The target is single-stranded DNA-binding protein from Flavobacteriales.

Target sequence: MKNKVQLIGYVGQDPEFRNFENEVSRLKCSIATHDRVKNAEGAYEDRTVWHNVVMFNKLASRASKILKRGDLCAIEGSLSYYSYTNTEQQSVNRTDVVARDFAYLGNASAKEPKSVEETA

Starting nanobody, numbered sequentially along the chain: QVQLQESGGGLVQAGGSLRLSCAAAGRYSGLSVVGWFRQAPGKEREFVGTMFWFYGITYYADSVKGRFIISRDNAKNTVYLQMNSLKPEDTAVYYCAARDESHGSKDGYDYWGQGTQVTVSS

In silico complex, binder last:
């Protein structure tokens, strides 16, 4: 296995699903993972890391029907790095997890009051 | 506003090959999806294939799978359609289309080229 990522975390915003003609589709979502890390004083702090996840075609279509904001899920995929030049001639660098599979792990919406977390 | 321009069309005998180019010019912020379509006279526009640019992931219509290959040149902002083992039924005007993620939220493609004619003689 040359490039493998597994994430277990919460969906930030409702996933963005798009159709491109003839069954070609893409889903983009953000996944928050939570860790406890030791700071310079030796105390533990909570840390949230946001991951960009992309899915394609049948997997994307299935995820769009199942995953909602606040759901706990597992993602299996690989890292993809790319860059492009924007209209202001700036280099933009991106890191995405290209999912090969996902699993729904929990229903958070029935128990949570208003959620304010969002991806950037 | 992006201008897409197809080129490389022409007349070719059945069994031959042709490579189409789709070049992007103008102001845009990274083209994320490029599609190829074709339209024969009197028929509806038909899907040929799509590339998700940043990942190199491609998807093809069954009628061209194994014969057509989409590729890209990041330095030139150009997508290619390599058409092999051409058949008379591949005769059509070929169009490229592209998605610019900064342009809006609607489904599908934001920009379409004007087309290039491909004619395959028997």
């Amino acid at each position: 296995m040359k490039n493998k990522v597994q994430l277990i975390g919460y969906v930030g915003q409702d996933p963005e699903f798009r159709n491109f003609e003839n069954e070609v589709s893409r889903l983009k979502c953000s996944i928050a993972t939570h860790d406890r890390v030791k700071n310079a004083e030796g105390a533990y702090e909570d840390r949230t890391v946001w991951h960009n996840v992309v899915m394609f075609n049948k997997l994307a279509s299935r995820a769009s029907k199942i995953l909602k904001r606040g759901d706990l899920c597992a993602i299996e995929g690989s890292l993809s790095y790319y860059s492009y030049t924007n209209t202001e001639q700036q280099s933009v660098n991106r890191t995405d997890v290209v999912a090969r599979d996902f699993a729904y792990l929990g229903n958070a919406s029935a128990k949570e009051p208003k959620s304010v977390e969002e991806t950037a | 506003q992006v201008q897409l321009q197809e080129s490389g069309g022409g007349l070719v005998q059945a069994g031959g090959s042709l490579r189409l180019s789709c070049a992007a010019a103008g102001r845009y912020s990274g083209l994320s999806v490029v599609g190829w379509f074709r339209q024969a006279p009197g028929k509806e526009r038909e899907f040929v294939g799509t590339m998700f640019w940043f990942y190199g992931i491609t998807y093809y219509a069954d009628s061209v799978k194994g014969r057509f290959i989409i590729s890209r040149d990041n330095a030139k902002n150009t997508v290619y359609l390599q058409m092999n083992s051409l058949k008379p039924e591949d005769t059509a005007v070929y169009y490229c289309a592209a998605r610019d993620e900064s342009h809006g939220s609607k489904d599908g493609y934001d920009y379409w080229g004007q087309g290039t004619q491909v004619t395959v003689s028997s």

All structures and binding changes here come from a model's predictions, and none has been measured.

Q: Does T58A affect how the nanobody binds the target?

A: It seems to: predicted binding improves. Position 58 lies in the binder's CDR2 loop, where neither threonine nor alanine keeps up a contact with the target, so the contacts don't explain the gain. T58A is carried forward.

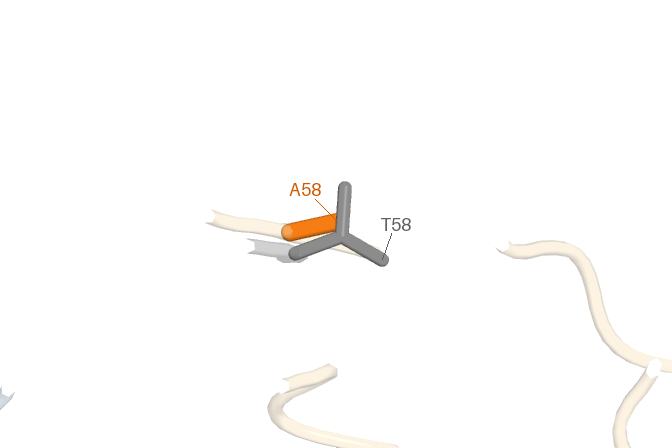
T58A on the binder, with the old side chain in gray and the new one in orange; target residues, blue in close-ups, are too distant to appear here. The close-ups each come from a single predicted structure, whose polar contacts are dashed; the discussion ignores those that don't recur across predictions.

Q: Is the R27Q/S32N/Y55L/E101W mutant going to bind worse than the best design so far?

A: Yes, far worse, according to the prediction. The model cannot place this mutant with confidence, so only the old contacts offer clues. Binder Y55 in CDR2 lay against target V54, F56, S80, Y82 and V98 and hydrogen-bonded to D96, while binder E101 in CDR3 formed a salt bridge with target R26. Leucine cannot supply that hydrogen bond, nor tryptophan that charge. In CDR1, R27 bonded to the backbone of target T87 and S32 grazed target R26. Any of these mutations could contribute, and all are dropped.

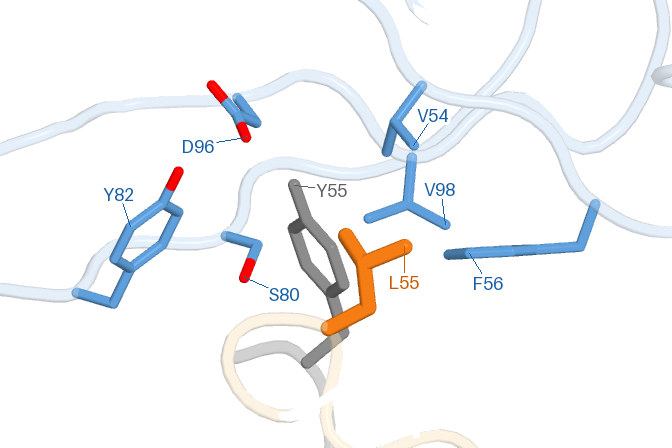
Y55L laid onto the earlier design's pose, beside target V54, F56, S80, Y82, D96 and V98.

Q: Does T50D/F52G raise, lower or preserve binding?

A: It lowers predicted binding. In CDR2, T50 rested on target V24, and the F52 ring reached target F20, V24, R26 and F56. Removing that ring and putting a charge beside a largely hydrophobic patch probably spoils the fit. The mutant docks differently, with D50 forming a salt bridge to target R62 and G52 just brushing target D101. Neither mutation is kept.

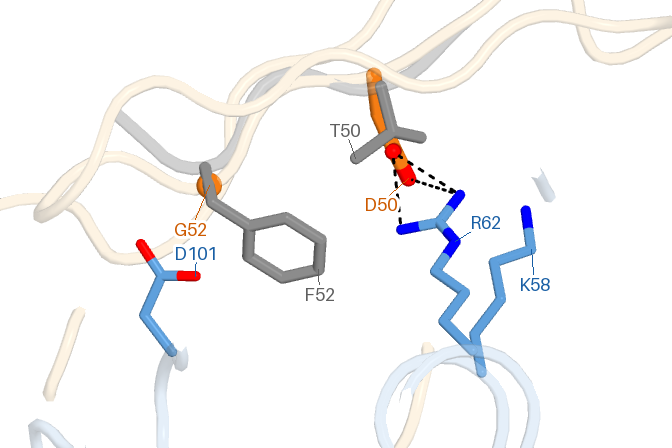
T50D/F52G with target K58, R62 and D101, the old binder laid onto the new pose.

Q: Is the G30S/R99P version a better binder than the best design so far?

A: Yes, it is predicted to be the better binder. In CDR1, G30 hardly reached the target, whereas serine sits against target Y84 and hydrogen-bonds to the backbone of T85. In CDR3, R99 touched target F20 but held a positive charge close to target R18 and R26. Proline keeps the F20 contact without the charge. Target R18 also gains backbone hydrogen bonds from binder D100 and G108, and a salt bridge with binder D110. Reduced repulsion and the serine's new bond are both plausible causes, though this mutant cannot separate them. Both mutations join T58A.

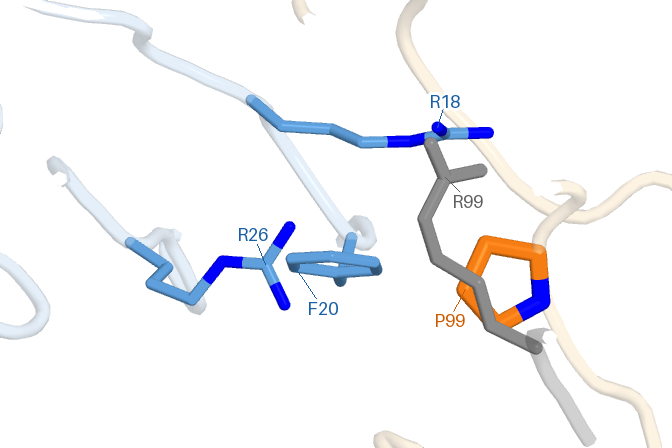
R99P with target R18, F20 and R26.

Q: Does F52P/F54W leave binding better or worse than in the best design so far?

A: Much worse, the model predicts, and no reliable pose emerges. Binder F52 covered the patch around target F20 and V24, and its CDR2 neighbor F54 leaned on target Y82 and Y84. Proline removes an aromatic ring and constrains the backbone, while tryptophan may be too bulky for its site. Either could be responsible, and both phenylalanines stay.

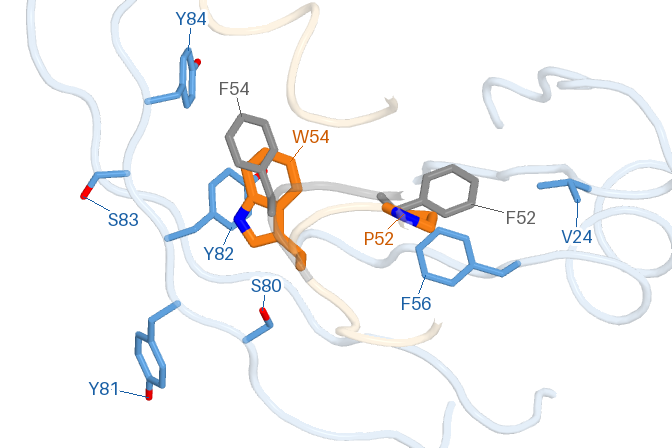
F52P/F54W laid onto the earlier design's pose, near target V24, F56, Y82 and Y84.

Q: Does F54M on its own affect binding?

A: It appears to: modelled binding weakens. Binder F54 touches both Y82 and Y84 on a target strand, while methionine retains only Y82. A flat aromatic ring probably spans these tyrosines better than a flexible chain does, even a hydrophobic one. F54 is retained.

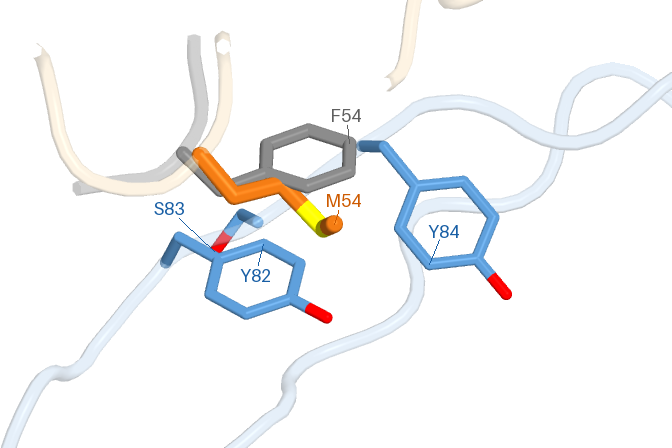
F54M with target Y82, S83 and Y84.

Q: Will the V33I/Y55R/D100E/Y109L mutant bind the target worse?

A: Yes, it is expected to bind far worse. No trustworthy pose is available to show new contacts. Previously, binder V33 in CDR1 and Y109 in CDR3 both pressed against target F20, with Y109 also hydrogen-bonding to its backbone, and binder D100 made a backbone hydrogen bond to target R18. Arginine at 55 might in principle pair with target D96, but it would bring a charge among target V54, F56 and V98, where the tyrosine ring sat. That mismatch is one suspect among several, and the whole set is discarded.

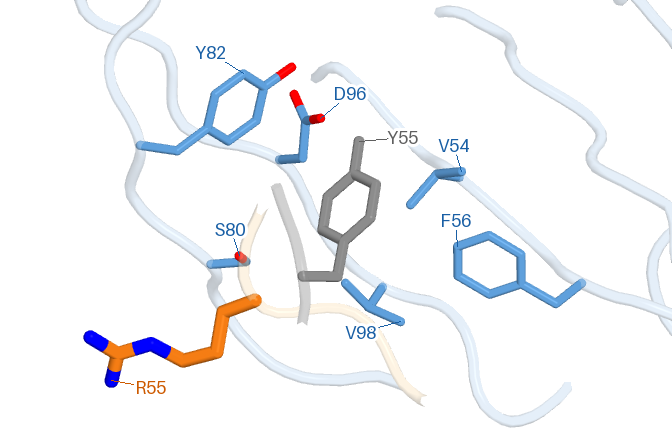
Y55R laid onto the earlier design's pose, among target V54, F56, S80, Y82, D96 and V98.

Q: Is binding raised, lowered or preserved by Y28T/G108P?

A: Roughly preserved, in the prediction. In CDR1, Y28 only skimmed target T87, while threonine touches and hydrogen-bonds to target Q89. In CDR3, G108 made backbone hydrogen bonds with target R18 and N19. Proline, which has no backbone NH, rests against target F20 and E21 instead. Binder K106 and D107 also lose their respective bonds to target R18 and N19. The gains and losses may cancel, and the best design so far is unchanged.

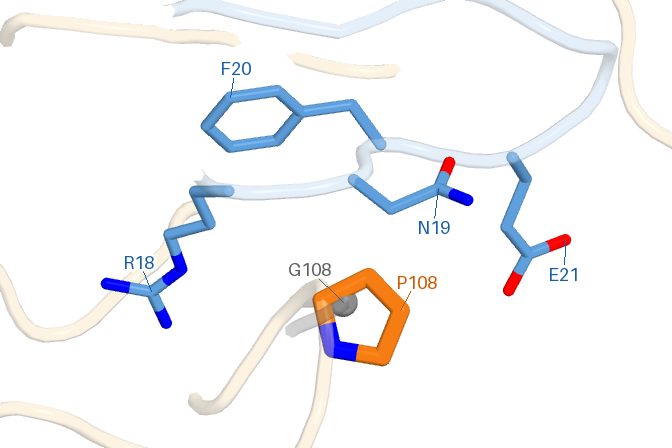
G108P with target R18, N19, F20 and E21.

Q: Would T50V/Y59N/E101Q/K106W make a better binder than the best design so far?

A: No, the model predicts a much poorer one. The pose shifts, and in CDR2, V50 scarcely reaches target V24, on which threonine sat. Binder N59 keeps target V24 and bonds to the backbone of E23, but gives up the tyrosine's contacts with F56 and N57. In CDR3, neutral Q101 loses the salt bridge to target R26, while W106 meets target F20 and trades a backbone bond to R18 for one to R26.

New contacts elsewhere, including a salt bridge from binder D107 to target R18, apparently fail to compensate. No single mutation can be blamed, and none is kept.

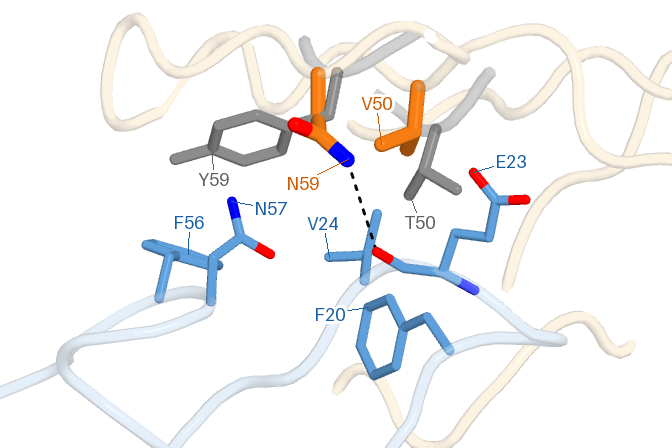
T50V/Y59N with target F20, E23, V24, F56 and N57.

Q: Does S32Y/F52Y/I57V/D100E leave the nanobody binding better or worse?

A: Far worse, as computed, with no dependable pose to inspect. Several of these mutations look mild: F52Y adds a hydroxyl to the ring lying on target F20 and V24, I57V shortens a CDR2 side chain touching target F56, and D100E lengthens a residue with a backbone bond to target R18. S32Y, however, puts a large ring where serine only brushed target R26. Crowding around that arginine is possible, but the cause is unresolved. The mutant is set aside.

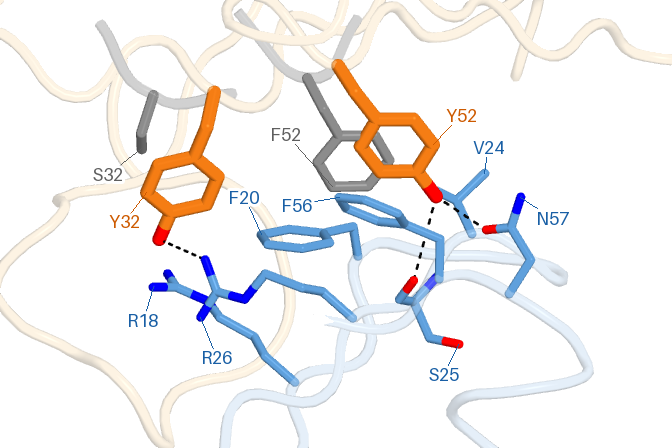
S32Y/F52Y with target residues including R18, F20, V24, R26 and F56.

Q: Does G108P alone affect binding?

A: It doesn't appear to: predicted binding is about the same. The glycine's backbone bonds to target R18 and N19 give way to a proline contact with target E21. Binder D107 lets go of target N19 and takes over from binder K106 in bonding to target R18. This stretch of CDR3 seems able to rearrange at little cost. The best design so far keeps its glycine.

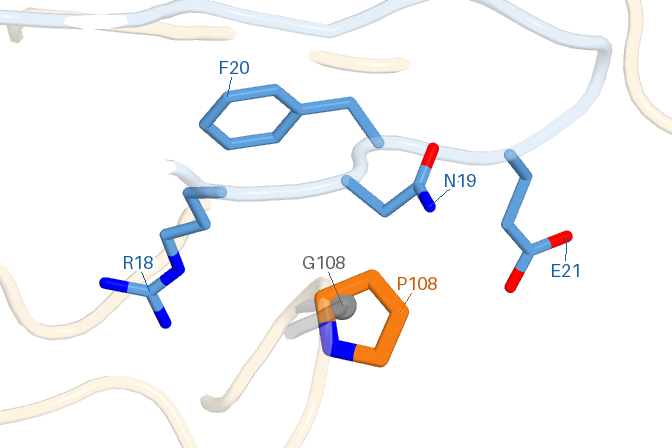
G108P beside target R18, N19, F20 and E21.

Q: Is the W53L/I57L/D107K/G108P mutant going to bind worse?

A: No, it is predicted to bind better. In CDR2, position 53 has no lasting target contact before or after, and L57 sits on target F56 as isoleucine did. In CDR3, K107 makes a backbone hydrogen bond to target R18 in place of the aspartate's contacts with N19, and P108 lies against target F20 and E21.

Binder K106 loses its bond to target R18, but binder E101 now forms salt bridges with both R18 and R26. Binder Y28 and S29 also gain contacts with target Q89 and T87, respectively. Since G108P alone made little difference, the gain probably needs at least one of the other mutations. All four are carried forward.

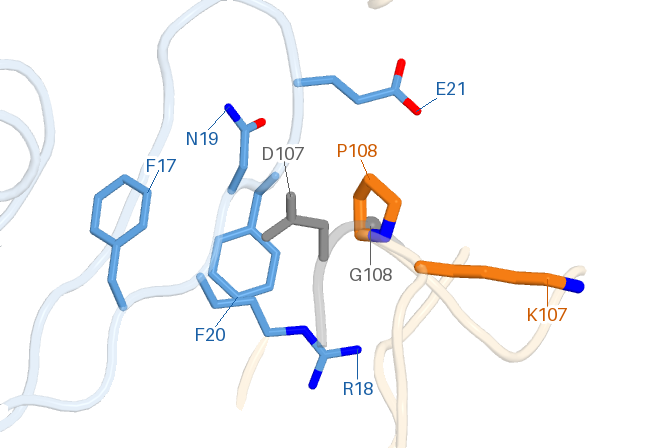
D107K/G108P with target F17, R18, N19, F20 and E21.

Q: Does S32A/F52Y/F54A/P108T raise, lower or preserve binding?

A: It lowers predicted binding sharply. Binder A32 and T108 keep much the same contacts as their predecessors. Binder Y52 hydrogen-bonds to the backbone of target S25 but no longer lies against R26, and binder A54 loses target Y84, as methionine did. The salt bridge between binder E101 and target R18 also disappears. Losing the ring at 54 likely contributes, though its share is unknown. None of these mutations is adopted.

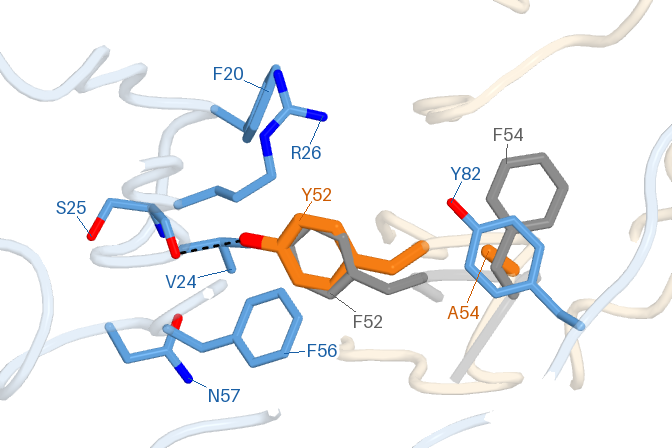
F52Y/F54A with target F20, V24, S25, R26, F56, N57 and Y82.

Q: Is the L57Y/E101A version a better binder than the best design so far?

A: No, it is expected to be far poorer. Binder A101 has no stable contact where glutamate paired with target R18 and R26. The nanobody adopts a different pose, in which Y57 leaves target F56 for K4 and Q6, hydrogen-bonding to K4. The missing charge may release CDR3, or the larger residue at 57 may not fit the old site. L57 and E101 both stay.

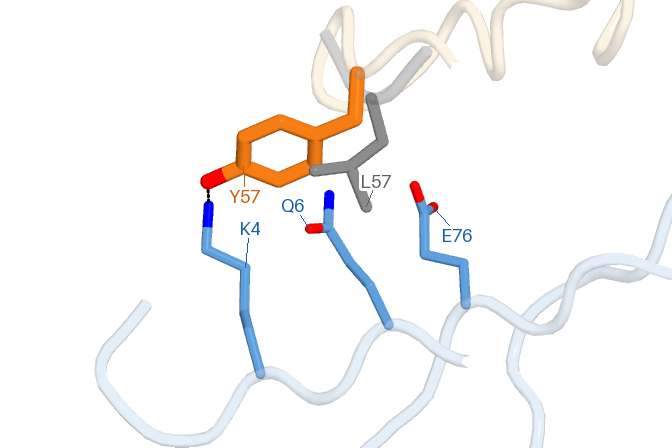
L57Y with target K4, Q6 and E76, the old binder laid onto the new pose.

Q: Does V33I/E101T leave binding better or worse than in the best design so far?

A: Much worse, by the model's estimate. The pose shifts, and binder I33 meets target D101 and A103, whereas valine touched F20. Binder T101 loses the salt bridges to target R18 and R26 and merely grazes R62, and binder D100 loses its backbone bond to target R18. The result again suggests that the binder's acid at 101 matters, although extra bulk at 33 could also play a part. Neither mutation is kept.

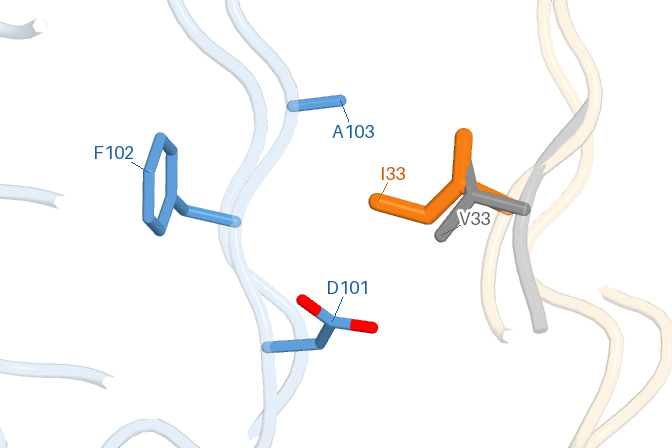
V33I with target D101, F102 and A103, the old binder laid onto the new pose.

The best design overall carries G30S/W53L/I57L/T58A/R99P/D107K/G108P and is predicted to bind far better than the starting nanobody.

Final sequence: QVQLQESGGGLVQAGGSLRLSCAAAGRYSSLSVVGWFRQAPGKEREFVGTMFLFYGLAYYADSVKGRFIISRDNAKNTVYLQMNSLKPEDTAVYYCAAPDESHGSKKPYDYWGQGTQVTVSS

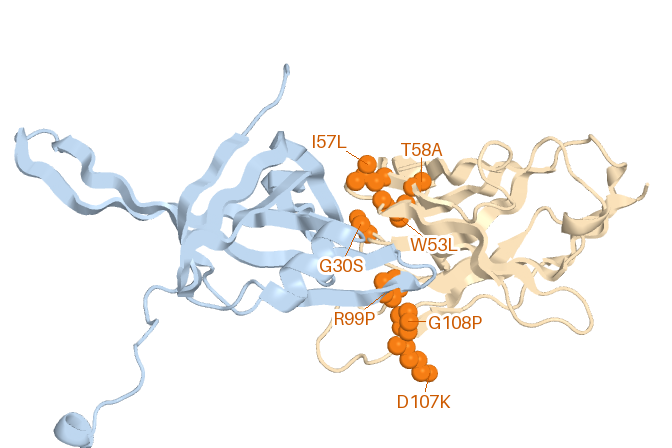
The whole final complex, with the target in pale blue, the binder in pale orange and the side chains that differ from the start as orange spheres.

So what does this target want from a binder? The predictions favor aromatic CDR2 side chains lying across its strands: binder F52 on target F20, V24, R26 and F56, binder F54 across target Y82 and Y84, and binder Y55 among target V54, F56 and V98 with a hydrogen bond to D96. Only F54 was tested alone, but every mutant replacing one of these rings fared worse. Around them, the favored design has modest, uncharged side chains, with binder V33, T50 and L57 on target F20, V24 and F56, respectively, and a small polar S30 bonding to the backbone of target T85.

In CDR3, the predictions favor acids facing target R18 and R26, supplied by binder E101 and D110, along with an uncharged P99 and an aromatic Y109 against target F20. Placement seems to matter more than net charge, since the favored design has lysine at binder position 107, where the contact is a backbone hydrogen bond. Position 108 accepts glycine or proline.

The changes to avoid, as far as these mostly combined mutations can show, are removing the binder's negative charge at 101, placing a positive charge at 99 beside the target's arginines, adding charge to the hydrophobic contacts at 50 or 55, and replacing the rings at 52, 54 or 55, even with close relatives.